# Antibody variants against a VRR-NUC domain-containing protein

The target was a VRR-NUC domain-containing protein from Hyphomicrobiales: METRIVNDIPEWRYQAAVIARLHALEDDGYPLTCAGDMNRAKRSRRERMEAKVTGLTAGEPDVRVYVTGGVLLSIEVKTPTGSRSKNQKDRHKKLTDLGFIVITAKAATPEELADEVERIVRSYL

The starting antibody Fv, with heavy (HC) and light (LC) chains each numbered sequentially, was: VH: QVQLVQSGAEVKKPGASVKVSCKASGYTFTNYFINWMRQAPGQGLEWMGWIFPQTGRTTYADKFQGRVTFTLDTSISTAYMELSRLRSDDTAVYYCARLVTTPSSKPDSAIWGQGTLVTVSS VL: DVVMTQSPLSLPVTLGQPASISCRSSQSLEGKYRKKYLHWYLQKPGQSPQLLIYEGSKRASGVPDRFSGSGSGTDFTLKISRVEAEDVGVYYCMQDLRGRPTFGQGTKLEIK

Backbone model:
């Protein structure tokens, strides 16, 4: 009987693989660039207050991909067992209601997730 | 078992249109680009463009821009290629394919449909 | 728009002898992530093309080790160490740099 795999790989490893892939595409001359952030970073009470008042927004997608033609792709990265929180669902709806492209990407491994994100991003080039 | 099965051969007159179907099975249809190629009798392969089922976005080769349209019916895992204003030099075998996919961790999963002969003659 | 040029276009070979096919691109196909955006397909008589070599030198599943790919930059080579009857067909190089594939003209391999 095959044992069910519990995901031990933290979400930041998935995001790191995505960012590395996007940087490699940019280095290969694909007309894109990207940025990520750490919305889920551990913060003290004081740091949380400071982040909030300077604009850290609950549910904001962690990865932004700027693609030729003025296209912005906002990407939420999930582990294979992860799902969107209420804050993420609410924020993503607000962004899409304003006409922005928001993508939730989920895969079994960090490398598979990078593959999925690459396919999506390349479809906008 | 991964397959792309295309519609049957067609005979058309100049000025008409043709629509070729490409039904996918054995994999998650929305995850992979569908490329279209053609091959005139005795000639090499010519890329016509692609469609990405997940986003519905398309790219057409310059030569075919304005004459070719790629569409989908994701409910039946099927892609379509329509070529309009046919000329006799559009006579060719038309292929749909998953080409070797650069973002795939299993890039040897390339697969081609069996081809569809389109003959354009008066 | 990357132009792919193959040579020779016709390659008659004696059974059991080596064969070599050259492919040149109008732009470098070197990349950091994938290293090489160059692939080889074989179209056997009456069949759809099938992937033979990807990323310059990697053999697709089920491809015999008598097939090898090499090259860098703009110059790539497919070699068959000993040609067998089943190797007859048309060989195409293909590039997929920046998502717009183009094919070489094809090399028809025949047994003399």
């Amino acid at each position: 009987m095959e044992t069910r795999i519990v995901n031990d790989i933290p979400e930041w490893r998935y995001q790191a693989a995505v960012i590395a892939r996007l940087h490699a595409l940019e280095d290969d001359g694909y007309p894109l660039t990207c940025a990520g952030d750490m919305n889920r970073a551990k913060r003290s009470r004081r740091e949380r207050m400071e982040a909030k008042v300077t604009g850290l927004t609950a549910g904001e997608p962690d990865v932004r991909v700027y693609v030729t033609g003025g296209v912005l792709l906002s990407i939420e990265v999930k582990t294979p067992t992860g799902s969107r929180s209420k804050n993420q669902k609410d924020r993503h709806k607000k962004l899409t209601d304003l006409g922005f492209i928001v993508i939730t990407a989920k895969a079994a491994t960090p490398e598979e997730l990078a593959d999925e994100v690459e396919r999506i991003v390349r479809s906008y080039l | 078992q991964v397959q792309l099965v295309q519609s049957g051969a067609e005979v058309k007159k100049p000025g008409a249109s043709v629509k070729v179907s490409c039904k996918a099975s054995g994999y998650t249809f929305t995850n992979y680009f569908i490329n279209w190629m053609r091959q005139a009798p005795g000639q090499g392969l010519e890329w016509m463009g692609w469609i990405f089922p997940q986003t519905g976005r398309t790219t057409y080769a310059d030569k075919f821009q304005g004459r070719v349209t790629f569409t989908l019916d994701t409910s039946i895992s099927t892609a379509y290629m329509e070529l309009s204003r046919l000329r006799s030099d559009d006579t060719a075998v038309y292929y749909c394919a998953r080409l070797v996919t650069t973002p795939s961790s299993k890039p040897d999963s390339a697969i081609w449909g069996q081809g569809t002969l389109v003959t354009v003659s008066s | 728009d990357v132009v792919m040029t193959q040579s020779p276009l016709s390659l008659p070979v004696t059974l059991g002898q080596p064969a070599s096919i050259s492919c040149r691109s109008s732009q470098s196909l070197e990349g950091k992530y994938r290293k090489k955006y160059l692939h080889w397909y074989l179209q056997k008589p009456g069949q759809s093309p099938q992937l033979l070599i990807y990323e310059g030198s990697k053999r697709a599943s089920g491809v015999p080790d008598r097939f090898s790919g090499s090259g860098s930059g703009t110059d790539f080579t497919l070699k068959i160490s000993r040609v067998e009857a089943e190797d007859v067909g048309v060989y195409y190089c293909m590039q997929d740099l920046r998502g717009r594939p183009t094919f070489g003209q094809g090399t028809k391999l025949e047994i003399k």

All structures, and whether each change helped or harmed binding, were predicted by computation and never checked by measurement.

## HC R57->P and LC Y37->V

The modelled interface deteriorated sharply with HC R57->P and LC Y37->V. In the starting design, HC R57 in CDR-H2 hydrogen-bonded to the backbone of target S123 and lay against target S123 and Y124, while LC Y37 in CDR-L1 hydrogen-bonded to target D28. Neither new side chain can form such bonds, but the variant could not be placed reliably on the target, leaving the cause uncertain.

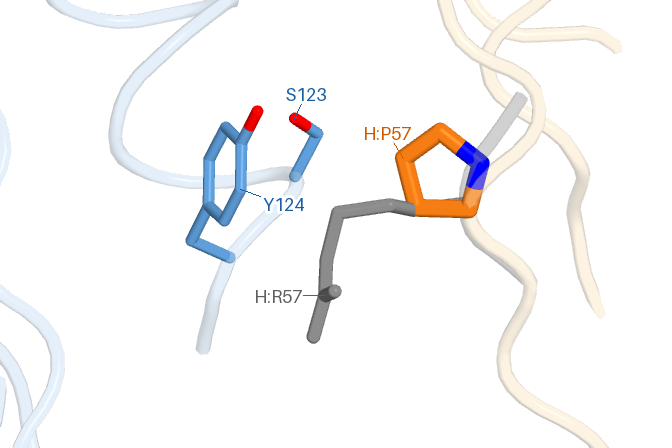
HC R57->P overlaid on the earlier pose near target S123 and Y124, with the old side chain gray, the new one orange and target residues blue. Only one of the repeated predictions is pictured each time, with dashes for its possible hydrogen bonds; some don't hold up in repeat predictions, and the text doesn't count them.

## HC T102->S and LC Y37->R

Combining HC T102->S with LC Y37->R also caused a large deterioration relative to the start. HC T102 in CDR-H3 had only grazed target E118 and R122. Serine is a conservative substitute, so exchanging the tyrosine beside target D28 for a long, charged arginine seemed the likelier cause, although no dependable pose was available to support this.

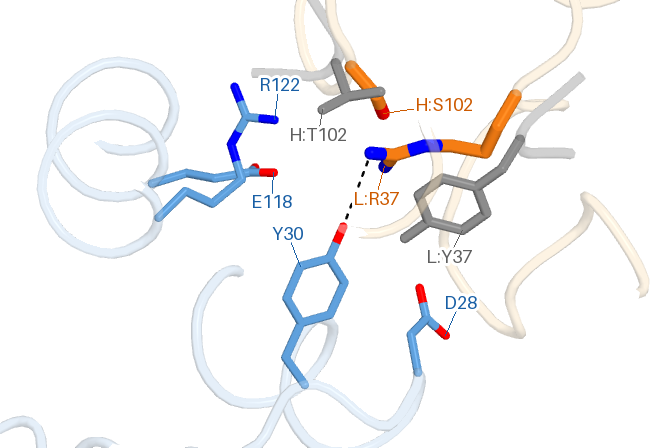
HC T102->S and LC Y37->R with target D28, Y30, E118 and R122.

## LC Y37->A

LC Y37->A left the modelled interface essentially unchanged, and the start remained the running best. Alanine lost the contacts with target D28, and a backbone hydrogen bond from LC R98 to target Y30 disappeared. In apparent compensation, the LC R34 backbone bonded to target D28, LC Y33 met target D27, and HC Y32 met target R119. The tyrosine itself therefore seemed dispensable.

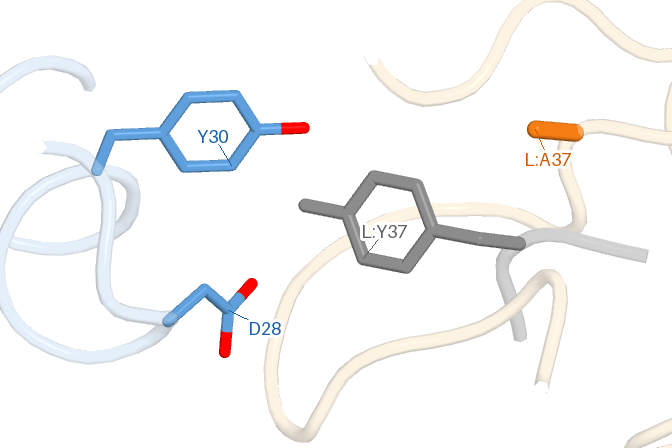
LC Y37->A beside target D28 and Y30.

## HC F52->R

With HC F52->R alone, the modelled interface deteriorated severely. This CDR-H2 phenylalanine had rested on R119, I120 and S123 of a target helix, and the arginine variant yielded no trustworthy pose. The change probably removed a useful nonpolar surface while bringing a positive charge close to target R119.

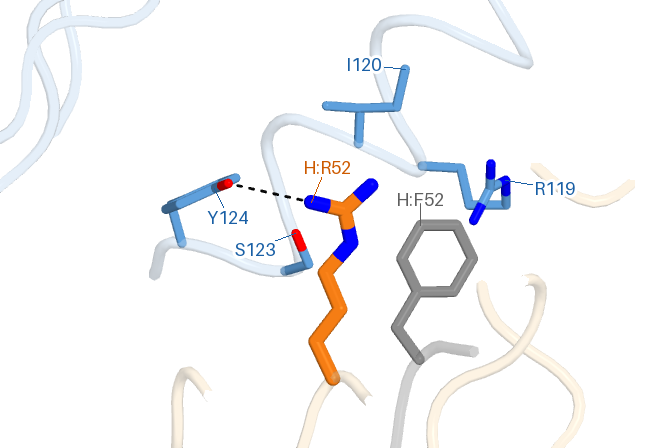
HC F52->R with target R119, I120, S123 and Y124.

## HC N31->K

HC N31->K improved the modelled interface, and this variant became the running best. The CDR-H1 asparagine had contributed only a hydrogen bond from its backbone to target R119. Lysine kept that bond, formed a salt bridge with target E116 and hydrogen-bonded to the backbone of target K106. Its reach and positive charge plausibly explained the gain, which came even though LC Y37 lost contact with target D28.

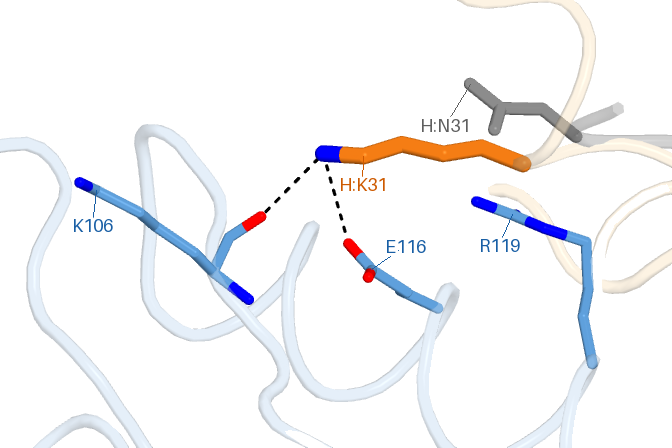
HC N31->K with target K106, E116 and R119.

## HC R57->Y and HC S104->Q

Against the new running best, HC R57->Y with HC S104->Q produced a steep deterioration. HC S104 in CDR-H3 had only brushed target D115, whereas HC R57 had engaged target S123 and Y124. Tyrosine may have been unable to reproduce the arginine's bond to the target backbone, but the pose was too uncertain to tell, and the glutamine could also have contributed.

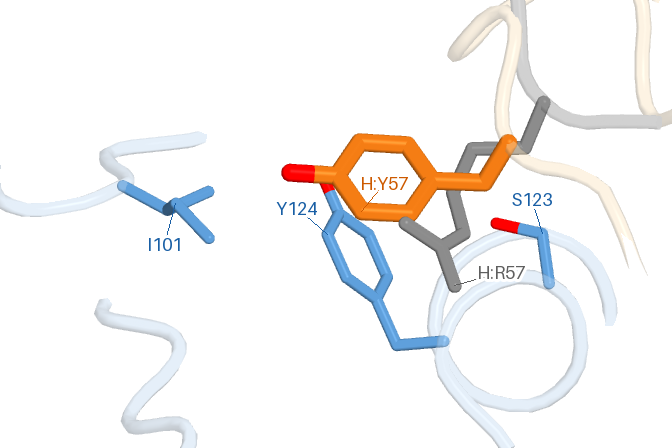
HC R57->Y near target I101, S123 and Y124.

## HC K31->Y and LC Y33->N

The modelled interface deteriorated greatly when HC K31->Y was paired with LC Y33->N. Tyrosine lacks the charge needed for the salt bridge to target E116, and asparagine offers less surface than the CDR-L1 ring that had touched target A24. Either loss might have mattered, as no reliable complex emerged to distinguish them.

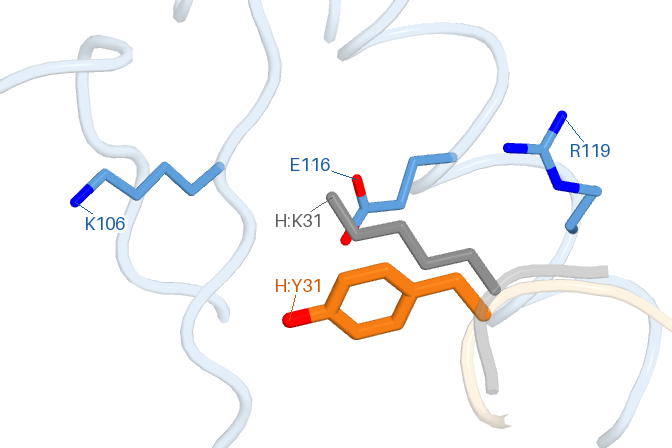
HC K31->Y superimposed on the earlier pose, with target K106, E116 and R119.

## HC T55->F and HC T101->E

Together, HC T55->F and HC T101->E improved the modelled interface, and both were carried forward. HC T55 in CDR-H2 had hydrogen-bonded to target S123 and touched target Y124. Phenylalanine gave up the bond but covered a hydrophobic patch formed by target I103, I120 and Y124. In CDR-H3, where HC T101 had made no lasting contact, glutamate formed a salt bridge with target R119. LC Y37 also regained its contacts with target D28. Both changes looked chemically well matched, and their contributions could not be separated.

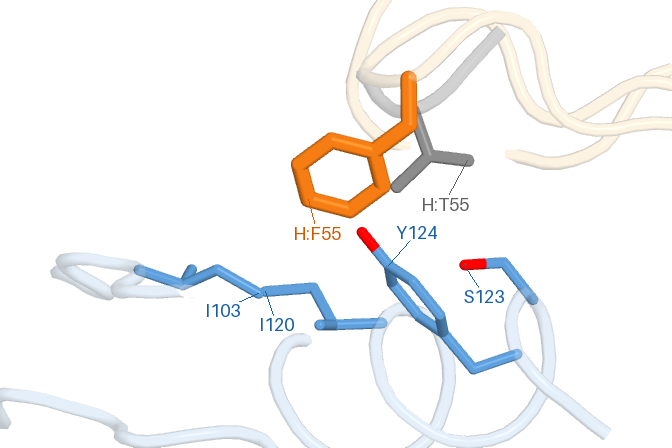
HC T55->F with target I103, I120, S123 and Y124.

## HC F55->V and HC S104->P

HC F55->V with HC S104->P made the modelled interface deteriorate. Valine retained target I103 but no longer reached target I120 or Y124, while proline, like the serine before it, scarcely met target D115. HC Q54 picked up contacts with target E116 and I120, but HC F33 lost target R122 and LC Y37 lost target D28. Valine was perhaps too small for the patch, though proline may also have constrained CDR-H3.

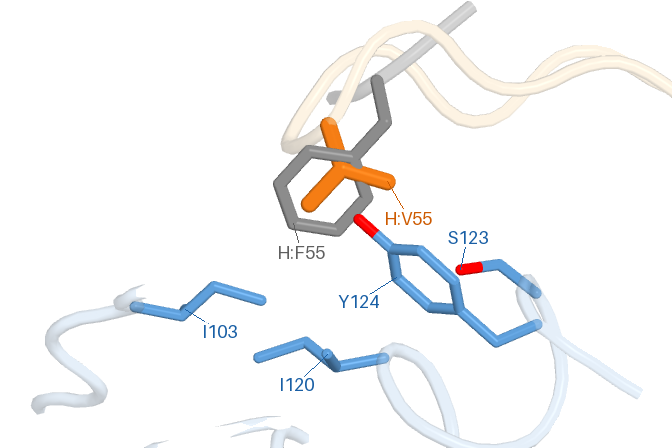
HC F55->V with target I103, I120, S123 and Y124.

## HC K31->E and HC K106->Y

A deterioration also followed HC K31->E and HC K106->Y. Glutamate preserved the backbone bond to target R119 but lost the salt bridge and packing with target E116. Neither residue at HC position 106, in CDR-H3, made a persistent contact. The charge reversal beside an acidic target residue was thus the more plausible explanation, although it was not tested alone.

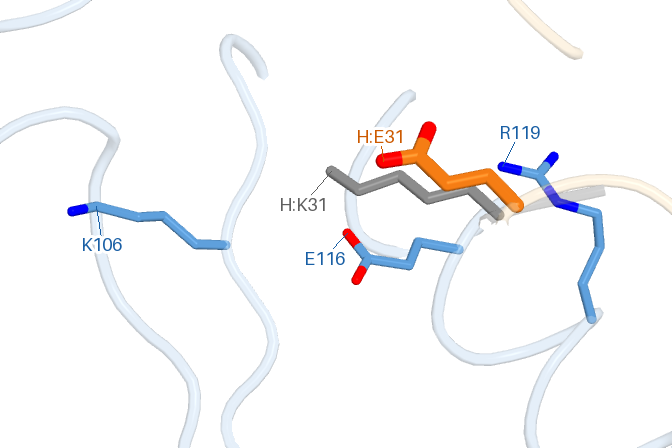
HC K31->E near target K106, E116 and R119.

## HC F33->E

The single change HC F33->E caused the modelled interface to deteriorate sharply. The CDR-H1 ring had spanned target R119, R122 and S123, whereas glutamate made only a salt bridge with target R122. Arginines offer flat and aliphatic surfaces as well as charge, and one ion pair was apparently a poor substitute for packing against them.

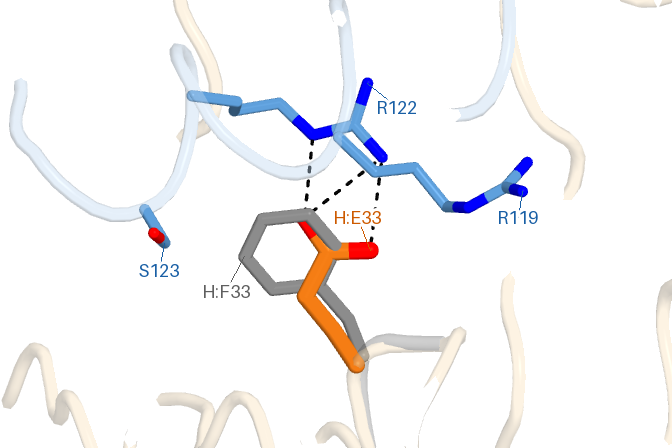
HC F33->E with target R119, R122 and S123.

## HC F33->L and HC F52->Y

With HC F33->L and HC F52->Y, the deterioration was again large. Tyrosine maintained the contacts of HC F52 with target R119, I120 and S123, but leucine only skimmed target R119 and R122. HC F55 also lost contact with target Y124. This suggested that hydrophobicity alone was insufficient at HC position 33, although a cost from the added tyrosine hydroxyl could not be excluded.

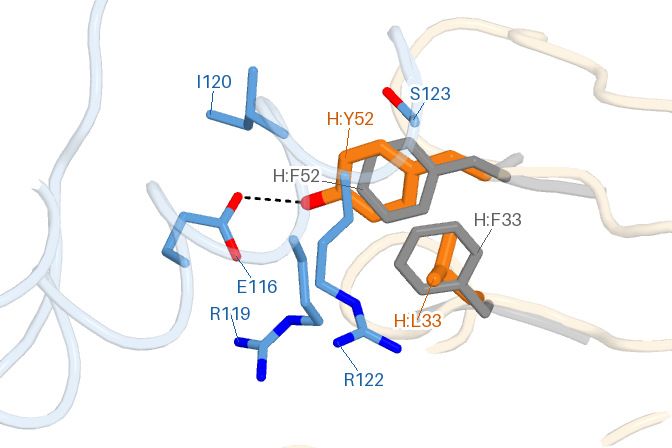
HC F52->Y and HC F33->L with target E116, R119, I120, R122 and S123.

## HC P103->L and LC R98->Y

The modelled interface improved with HC P103->L and LC R98->Y, making this variant the running best. In CDR-H3, leucine kept the proline's contact with target R21 and added a hydrogen bond to it through the binder backbone. In CDR-L3, tyrosine preserved the arginine's contacts with target G29 and Y30 but lost its bond to the backbone of target D28.

Elsewhere, HC S105 gained a hydrogen bond to target D115, HC K106 packed against target E112, and LC K35 formed a salt bridge with target D28. The benefit may have come from the loops settling differently, and it could not be assigned to either change alone.

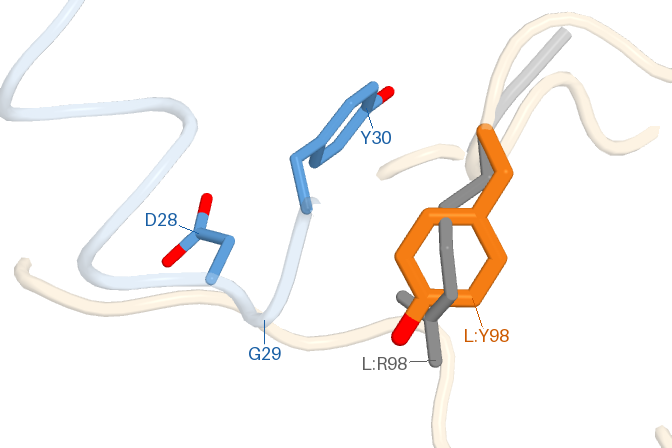
LC R98->Y beside target D28, G29 and Y30.

## LC K35->D and LC Y37->G

LC K35->D and LC Y37->G brought a severe deterioration of the modelled interface. Both CDR-L1 positions lost their hold on target D28, LC Y98 lost contacts with target G29 and Y30, and the salt bridge from HC E101 to target R122 disappeared. Since alanine had earlier been tolerated at LC position 37, repulsion between the new aspartate and target D28 was a plausible cause. Glycine might also have loosened the loop.

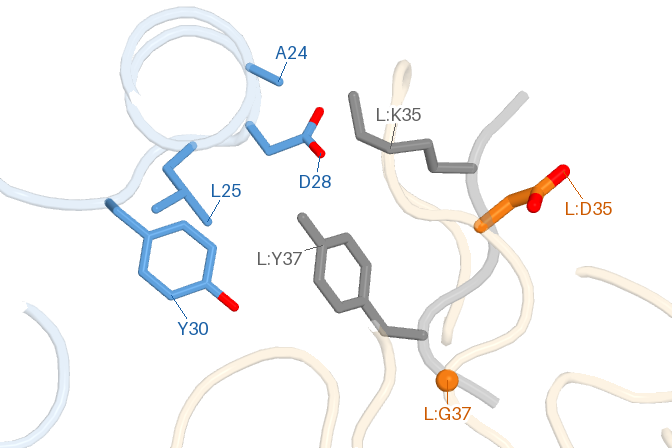
LC Y37->G and LC K35->D with target A24, L25, D28 and Y30.

## HC R57->V and LC G31->D

The modelled interface deteriorated greatly with HC R57->V and LC G31->D. No credible pose was obtained, but valine cannot supply the arginine's side-chain bond to target S123, and aspartate introduced a negative charge where CDR-L1 had lightly touched target D28. Either effect, or both, could have been responsible.

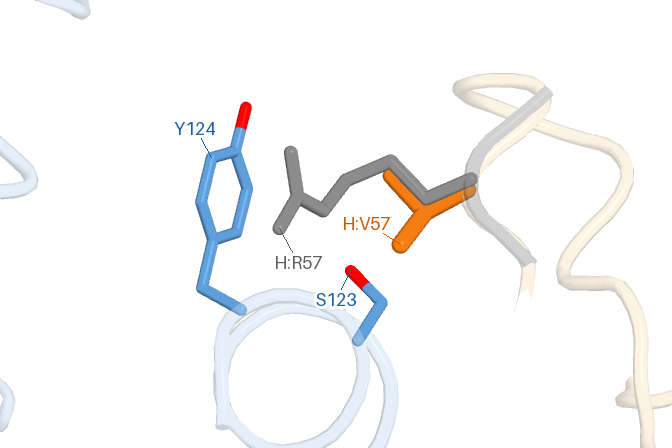
HC R57->V overlaid on the earlier pose, with target S123 and Y124.

## HC F33->D and LC G31->K

Pairing HC F33->D with LC G31->K led to a large deterioration. Like glutamate before it, aspartate exchanged the ring's broad packing for a salt bridge with target R122. The new lysine lay against target D28, but LC K32 lost its backbone bond to that residue, and HC F55 lost target Y124. The resemblance to HC F33->E pointed to the missing ring as the likely cause.

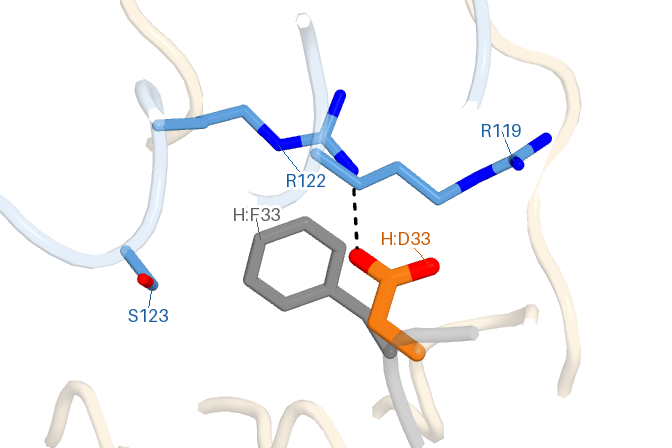
HC F33->D with target R119, R122 and S123.

## HC F33->D and LC Y98->R

When HC F33->D was combined with LC Y98->R, the modelled interface again deteriorated steeply. Aspartate once more made only the salt bridge with target R122. The restored LC arginine kept the contacts with target G29 and Y30 and added a bond to the backbone of target G29, so the damage more probably arose at HC position 33.

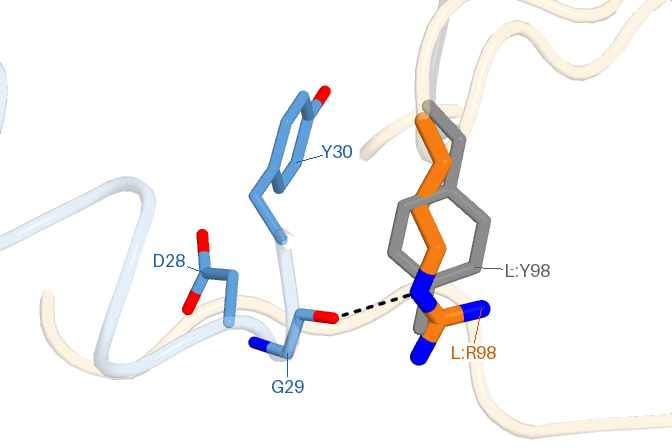
LC Y98->R beside target D28, G29 and Y30.

## The best design and what the predictions favored

The best design overall carried HC N31->K, HC T55->F, HC T101->E, HC P103->L and LC R98->Y. Its modelled interface was greatly improved over the start and was predicted with confidence.

Its sequence was: VH: QVQLVQSGAEVKKPGASVKVSCKASGYTFTKYFINWMRQAPGQGLEWMGWIFPQFGRTTYADKFQGRVTFTLDTSISTAYMELSRLRSDDTAVYYCARLVETLSSKPDSAIWGQGTLVTVSS VL: DVVMTQSPLSLPVTLGQPASISCRSSQSLEGKYRKKYLHWYLQKPGQSPQLLIYEGSKRASGVPDRFSGSGSGTDFTLKISRVEAEDVGVYYCMQDLYGRPTFGQGTKLEIK

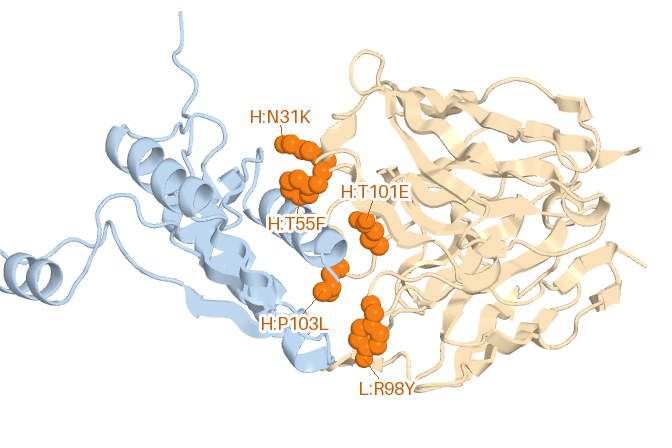
The final complex, with the target pale blue, the binder pale orange and side chains that differ from the start as orange spheres.

The predictions favored an aromatic core against the target helix bearing R119, I120, R122, S123 and Y124. Single changes supported phenylalanine at HC positions 33 and 52, and paired changes suggested a large hydrophobic ring at HC position 55. Around this core they favored complementary charges, most clearly HC K31 opposite target E116, along with HC E101 opposite target R119 and R122, and LC K35 opposite target D28. HC L103 at target R21 and LC Y98 at target G29 and Y30 were favored as a pair. HC R57 seemed worth keeping for its bond to the target backbone, although it was never changed alone, whereas LC Y37 tolerated alanine in the starting design.

The predictions argued against placing acidic side chains near target E116 or D28. Above all, they disfavored exchanging the rings of HC F33 or HC F52 for charged side chains, even where the replacement formed a salt bridge.